Side-chain changes in a nanobody designed against a Burkholderiales response regulator

The target is a two-component system response regulator from Burkholderiales, possibly just one domain of it: MRTLFVEDNAELREQIGELLAEEGLAVVDCDCAEDALRLYTTQRFDLVITDVSLPQMSGIDLARAILRAQPGAWVVFLSGYALGENLSSFGPHVRALLKPFELEQLQALVEAVRASCSLRA

The starting nanobody, numbered sequentially along its chain: QVQLQESGGGLVQSGGSLRLSCAASRNIDTFLFMGWYRQAPGNQRELVASILGDSYLEYVDSVKGRFTISRDIAENTVYLQMNSLNPEDTAVYYCKGQMAGEPEPETYWGKGTQVTVSS

Modelled complex:
Amino acid sequence: MRTLFVEDNAELREQIGELLAEEGLAVVDCDCAEDALRLYTTQRFDLVITDVSLPQMSGIDLARAILRAQPGAWVVFLSGYALGENLSSFGPHVRALLKPFELEQLQALVEAVRASCSLRA
Amino acid sequence: QVQLQESGGGLVQSGGSLRLSCAASRNIDTFLFMGWYRQAPGNQRELVASILGDSYLEYVDSVKGRFTISRDIAENTVYLQMNSLNPEDTAVYYCKGQMAGEPEPETYWGKGTQVTVSS
Repeated sequence: MRTLFVEDNAELREQIGELLAEEGLAVVDCDCAEDALRLYTTQRFDLVITDVSLPQMSGIDLARAILRAQPGAWVVFLSGYALGENLSSFGPHVRALLKPFELEQLQALVEAVRASCSLRA
Repeated sequence: QVQLQESGGGLVQSGGSLRLSCAASRNIDTFLFMGWYRQAPGNQRELVASILGDSYLEYVDSVKGRFTISRDIAENTVYLQMNSLNPEDTAVYYCKGQMAGEPEPETYWGKGTQVTVSS
């Protein structure tokens, strides 16, 4: 699964990127939402994982642009705070992980995306 | 398949204004990127102005304060308002659109419209 991963903190980006690669994901990472959106216009991704708090364009702004173009896109928010009750308003395949998160939570999300991608193939 | 059609080019005197239009055959709200590029003879095609996502605007430095990119979703049209034109703005202007796609993203170009600025 080709995965777009957006995190502005270099140490955290490396650490989480390694966890994602260990789950068998083909990870392309970015340090800002603008570059992520540019990559999204030129490459196909099965999953987007984005920190909410990014320097200029937020992870929420990124997700809204992607989901307007592809309402069924898989988007996972990484957040230091609960995003509240309205993830369903973003789309049917929008999820959140509250940092710090357990490896089992990540594995469950990856499995759900894999199952969805197999049905589309 | 999306078709992009530019219009509004022509001959204008230095200091003048033109408004270019890029009409799309499908809903432009689904484009992640819309942009204007230009190519003068002997040069590579260069980005002039773009809209990324909903409202992230970029301009090349040489046109900042003179050109404005905008869109009208109801008309499926992207505009480039060009003010204070000078001969260095002479080029063929192209509209570009990029869609996220299944199975792959797709890029669309218009055929171009000539802008000629005389001294």

All structures and binding outcomes here are computer predictions rather than measurements.

The first variant changed D to T at position 54 in the binder's CDR2, where the aspartate formed a salt bridge with target R68. Predicted affinity held level, so the starting design remained the reference. Threonine rested against R68 instead, suggesting that this charge pair was dispensable.

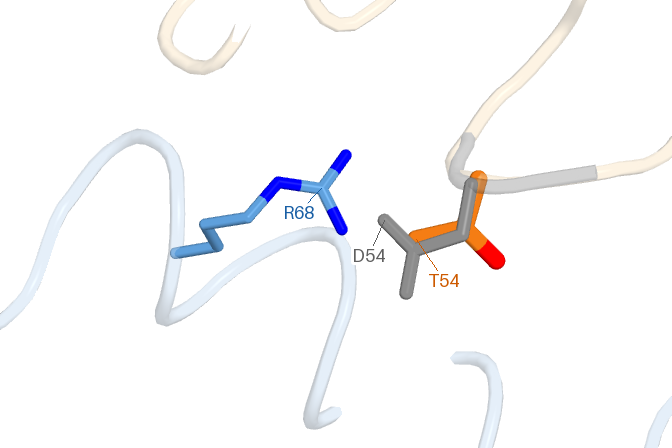
D to T at binder position 54 beside target R68, with the old side chain gray, the new one orange and target residues blue, as in all the close-ups. Each close-up shows one of several predicted models, with close polar atoms joined by dashes; a bond that most other predictions lack is treated as absent in the text.

Next came E to Y at position 58, another CDR2 acid, this one paired with target R38. Predicted affinity fell sharply, and the binder could not be placed reliably. Tyrosine is bulkier and neutral, so it probably could not replace the attraction to the arginine.

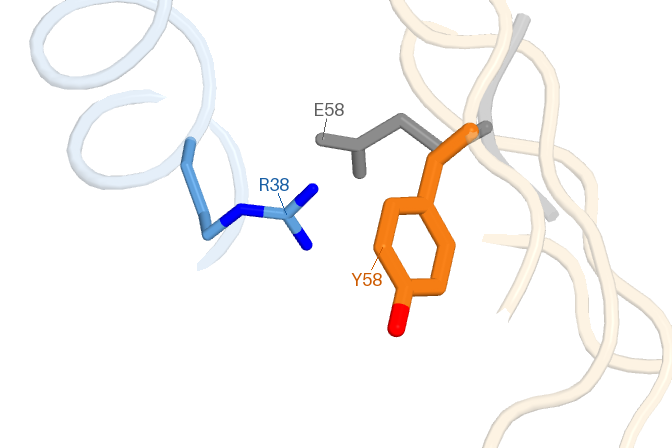
E to Y at binder position 58, with target R38.

One variant combined L to F at position 32, D to A at 54 and E to D at 104. L32, in CDR1, lay against target L37, Y40, T41 and A69; D54 paired with R68; and E104, in CDR3, grazed R44. The result was a large fall in predicted affinity, with no dependable pose. Phenylalanine may have crowded the leucine's site, but its effect was not isolated.

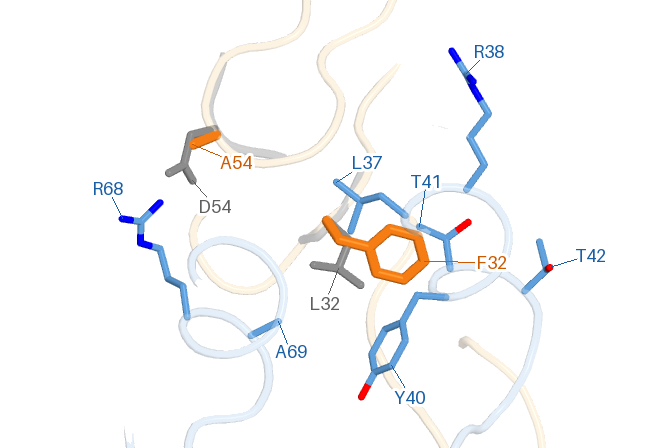
L to F at binder position 32 and D to A at 54, overlaid on the reference pose near target L37, Y40, T41, R68 and A69.

L to V at position 32 then altered only the leucine seated among target L37, Y40, T41 and A69. Predicted affinity fell steeply, and no convincing complex emerged. Valine is also hydrophobic, but it is shorter and branches next to the backbone, so it likely failed to fill this largely nonpolar patch.

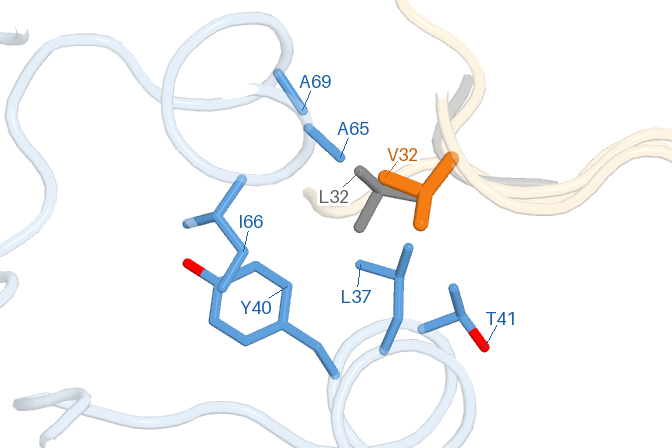
L to V at binder position 32, among target L37, Y40, T41 and A69.

The next changes were F to I at position 33 in CDR1, with Q to H at 98 and M to L at 99 in CDR3. Q98 leaned on target T41, which F33 and M99 only brushed. Predicted affinity rose substantially, and this became the reference.

I33 now nestled against target L37, R38 and T41, H98 stayed on T41, and L99 made no consistent contact. Binder Y56 gained a hydrogen bond to target E34 and contact with Q56. Meanwhile binder L52 left target R38, E102 lost its salt bridge to R120, and P103 lost its backbone hydrogen bond to R44. A better fit of the compact isoleucine against the helix is plausible, though the credit belongs to the changes as a set.

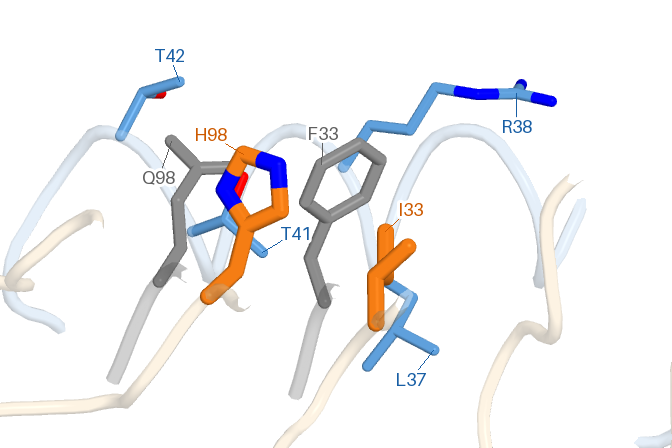
F to I at binder position 33 and Q to H at 98, with target L37, R38, T41 and T42.

Onto that reference went D to E at position 29 and T to I at 30, both in CDR1, plus A to Q at 100 in CDR3. D29 touched and paired with target R68, T30 skimmed R68 and A69, and A100 met Y40 and Q70. Predicted affinity fell a long way. E29 still touched R68 but without the salt bridge, I30 only grazed A69, and Q100 kept alanine's partners. These modest differences do not readily explain the fall.

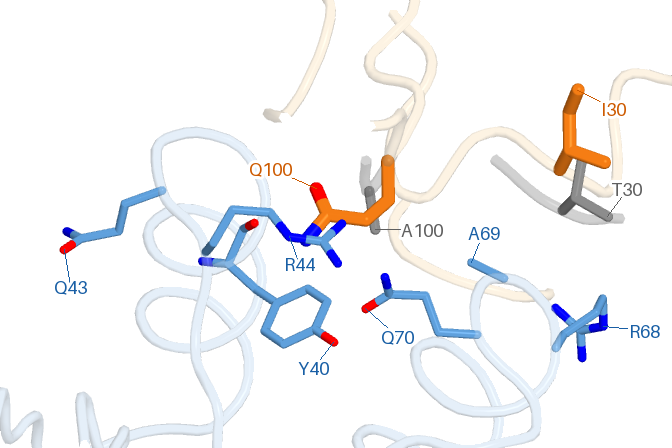
A to Q at binder position 100 and T to I at 30, near target Y40, R68, A69 and Q70.

In CDR2, L to Y at position 52 replaced a leucine resting on target E34 and L37. Predicted affinity fell. Tyrosine kept those neighbors, reached R38 and M57, and hydrogen-bonded to R38, but binder Y56 lost its hydrogen bond to E34. The larger ring may have gained its contacts at that residue's expense.

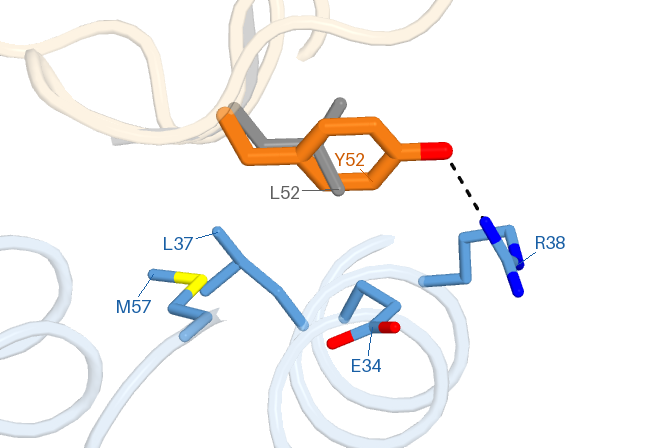
L to Y at binder position 52, with target E34, L37, R38 and M57.

L to F at position 52 put a ring without a hydroxyl in place of the same leucine, next to target E34 and L37. Here too, predicted affinity fell. Phenylalanine also extended to R38 and M57, and binder Y56 again lost its bond to E34. That points to aromatic bulk, rather than the hydroxyl, as the likely problem.

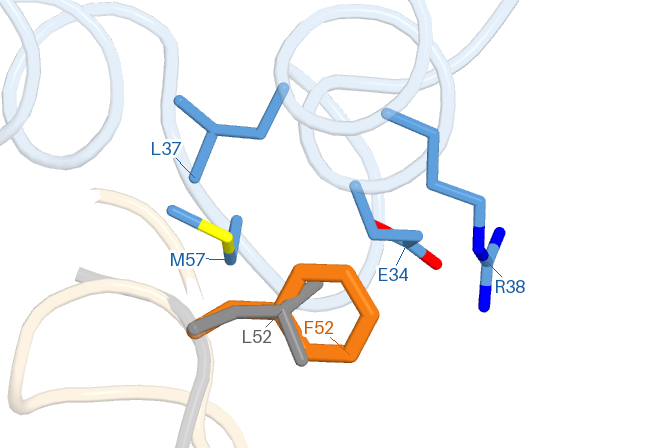
L to F at binder position 52, with target E34, L37, R38 and M57.

E to R at position 58 reversed the charge of the residue paired with target R38. A large fall in predicted affinity followed, leaving the pose uncertain. Facing arginines would be expected to repel, and together with the tyrosine result, this suggests that the salt bridge itself mattered.

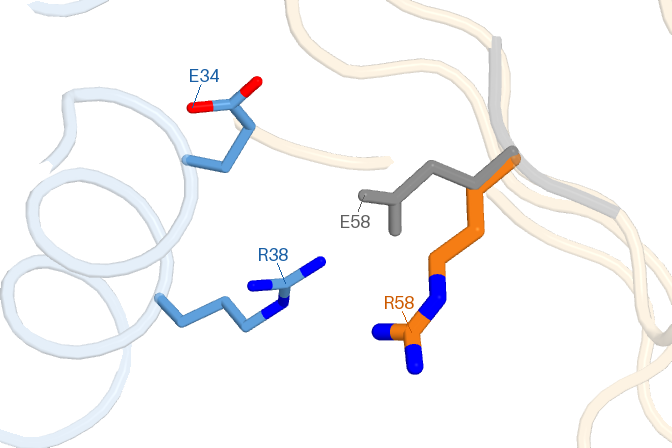
E to R at binder position 58, overlaid on the reference pose beside target E34 and R38.

In CDR3, P to V at position 103 replaced a proline that by now only brushed target R44. Predicted affinity rose, making this the new reference. V103 formed a backbone hydrogen bond with R44, while binder A100 lost contact with target Y40. Removing proline's ring frees the backbone, which may have let the loop settle better against R44.

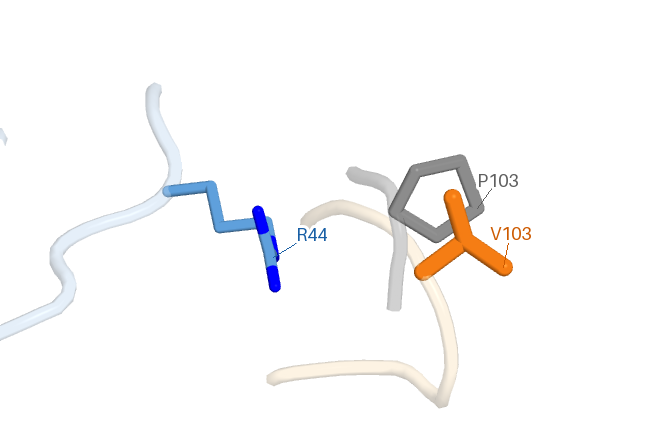
P to V at binder position 103, beside target R44.

A to G at position 100 removed the methyl group lying against target Q70. Predicted affinity fell markedly. Glycine made only glancing contact with A69 and Q70, although binder G101 gained a backbone hydrogen bond to Q70. Lost packing and a floppier loop, now with adjacent glycines, probably outweighed that bond.

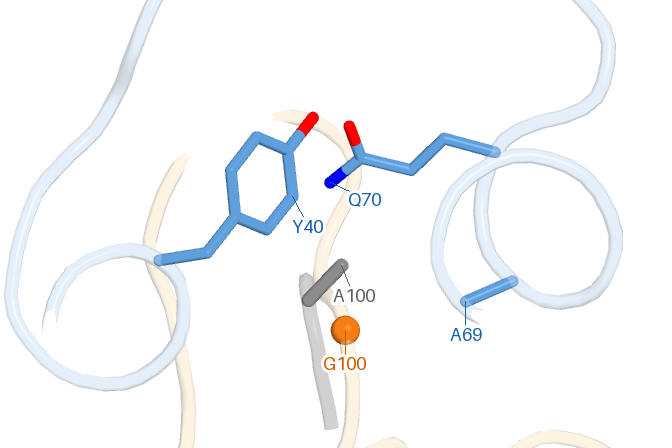
A to G at binder position 100, near target Y40, A69 and Q70.

Another variant joined Y to K at position 56, A to N at 100 and P to Y at 105. Y56 hydrogen-bonded to target E34 and touched Q56 and M57, A100 met Q70, and P105 lay along T41, T42 and Q43. Predicted affinity fell heavily, and the binder adopted a different pose.

K56 ended up near the like-charged target K99. N100 touched target L83 and hydrogen-bonded to the backbone of A82 and G84. Y105 lay against target L83, L87 and F90, with hydrogen bonds involving R64 and G84. The changes together probably spoiled the original fit, and the new contacts did not compensate.

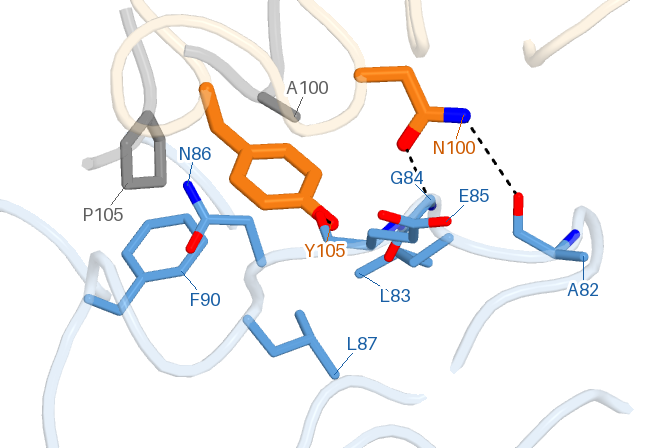
P to Y at binder position 105 and A to N at 100, with the reference overlaid on the variant's pose near target A82, L83, G84, L87 and F90.

H to N at position 98 swapped a residue resting on target T41. Predicted affinity was essentially unchanged, and the reference was kept. Asparagine held the same contact, and binder D29 gained packing against target R68. The histidine ring did not appear necessary.

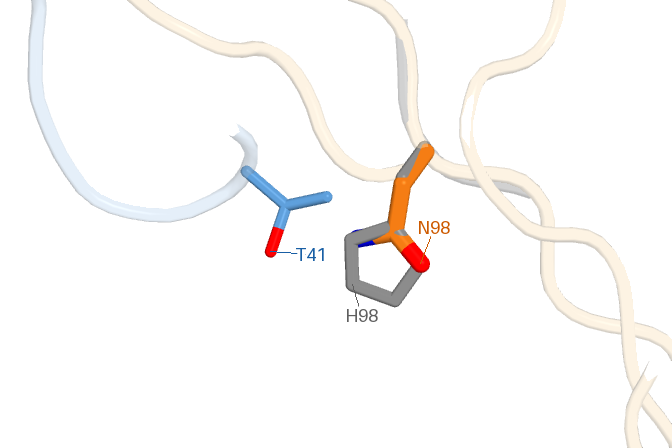
H to N at binder position 98, beside target T41.

T to W at position 30 was then combined with G to L at 101 and P to Y at 105. T30 had skimmed target R68 and A69, G101 had grazed Q70, and P105 had lain along T41, T42 and Q43. Predicted affinity fell sharply, with no trustworthy pose. Each replacement added bulk, so crowding is plausible, but no single change can be blamed.

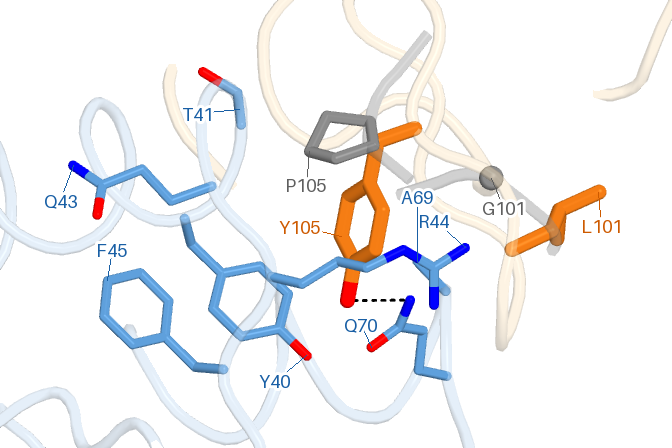
P to Y at binder position 105 and G to L at 101, near target Y40, T41, Q43, R44 and Q70.

The following variant carried L to I at position 32, Y to T at 56 and H to N at 98. L32 sat among target L37, Y40, T41 and A69, Y56 engaged E34, Q56 and M57, and H98 touched T41. The fall in predicted affinity was large, and the binding pose was unresolved. Since N98 was tolerated alone, suspicion rests on the reshaped side chain at 32, the missing ring at 56, or both.

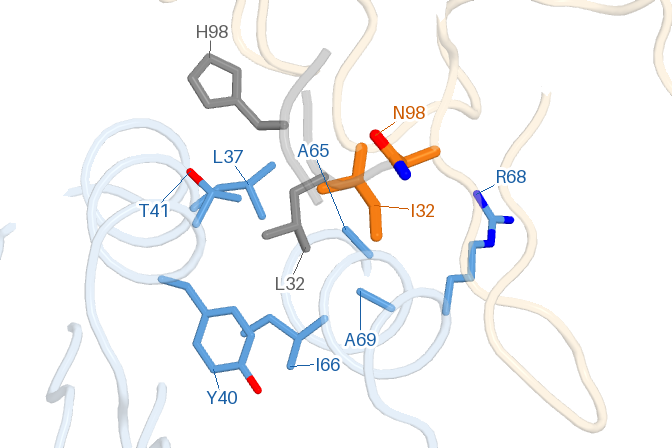
L to I at binder position 32 and H to N at 98, near target L37, Y40, T41 and A69.

Y to G at position 56 removed the side chain that hydrogen-bonded to target E34 and lay against Q56 and M57. Predicted affinity fell steeply. Glycine just grazed M57. Binder I33 lost target L37 and P105 lost Q43, while D29, L52 and A100 gained packing on R68, R38 and Y40, respectively. The tyrosine probably helped position the whole binder.

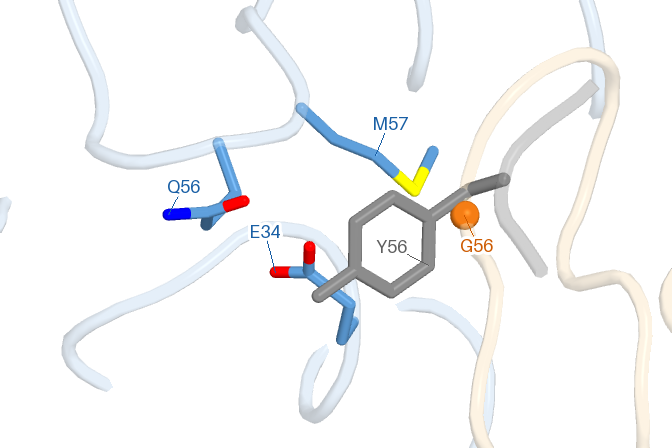
Y to G at binder position 56, with target E34, Q56 and M57.

D to E at position 29, this time alone, lengthened an acid paired with target R68. Predicted affinity barely moved, and the change was not kept. Glutamate only brushed R68, so this salt bridge also seemed dispensable. The earlier fall with E29 therefore probably involved I30 or Q100.

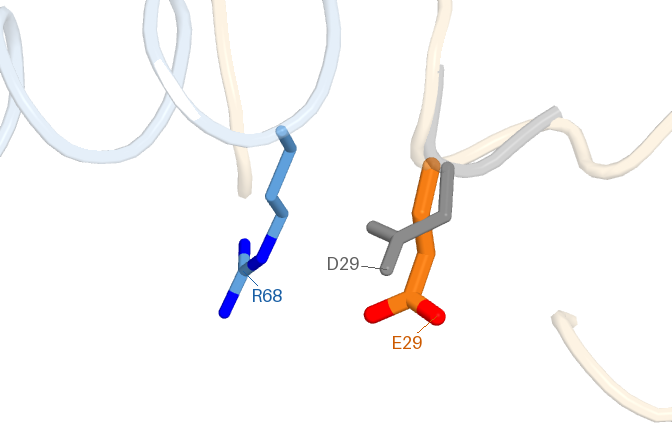
D to E at binder position 29, beside target R68.

Within CDR2, L to M at position 52 came with G to F at 53 and D to R at 54. L52 rested on target E34 and L37, G53 skimmed L37 and A65, and D54 paired with R68. Predicted affinity fell greatly, and no reliable pose was found. Phenylalanine may not have fitted in glycine's space, and arginine may have repelled R68, but neither was tested separately.

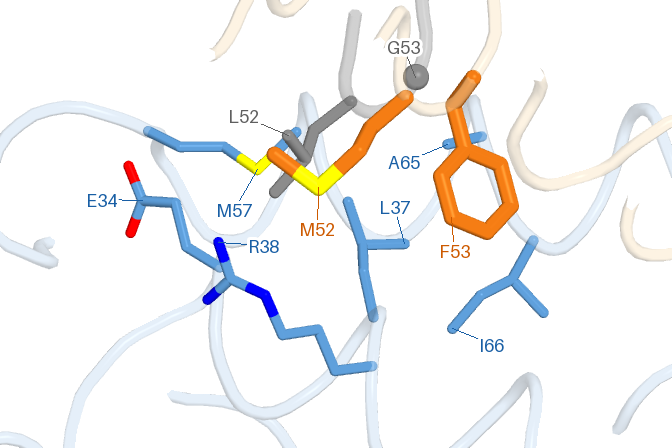
L to M at binder position 52 and G to F at 53, near target E34, L37, R38, M57 and A65.

The best design overall carried I33, H98, L99 and V103, with a confidently modelled interface and predicted affinity far above the start: QVQLQESGGGLVQSGGSLRLSCAASRNIDTFLIMGWYRQAPGNQRELVASILGDSYLEYVDSVKGRFTISRDIAENTVYLQMNSLNPEDTAVYYCKGHLAGEVEPETYWGKGTQVTVSS

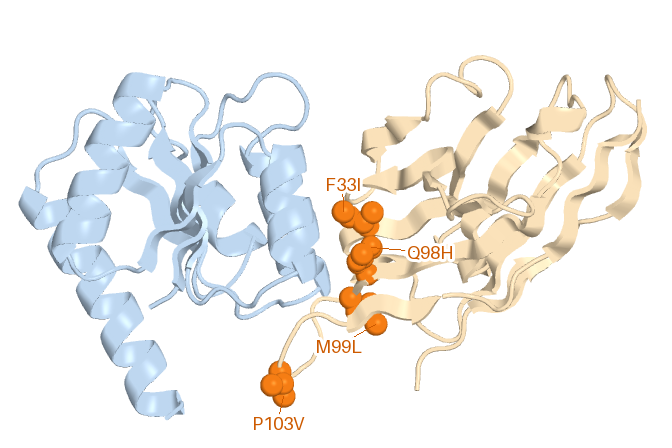
The final complex, with the target pale blue, the binder pale orange and side chains that differ from the start as orange spheres.

For this target, the predictions favor aliphatic side chains against the helix bearing L37 and T41: leucine at binder positions 32 and 52, and probably isoleucine at 33. They also favor tyrosine at 56 against target E34, Q56 and M57, and glutamate at 58 opposite R38. In CDR3, they prefer alanine at 100 against Q70 and valine at 103, whose backbone bonds to R44. P105 covers target T41 to Q43, but was never changed alone.

Binder position 98 accepts histidine or asparagine, and either salt bridge to target R68, from 29 or 54, appears expendable individually. The predictions argue against shortening the side chain at 32, aromatic rings at 52, glycine at 56 or 100, and losing the negative charge at 58.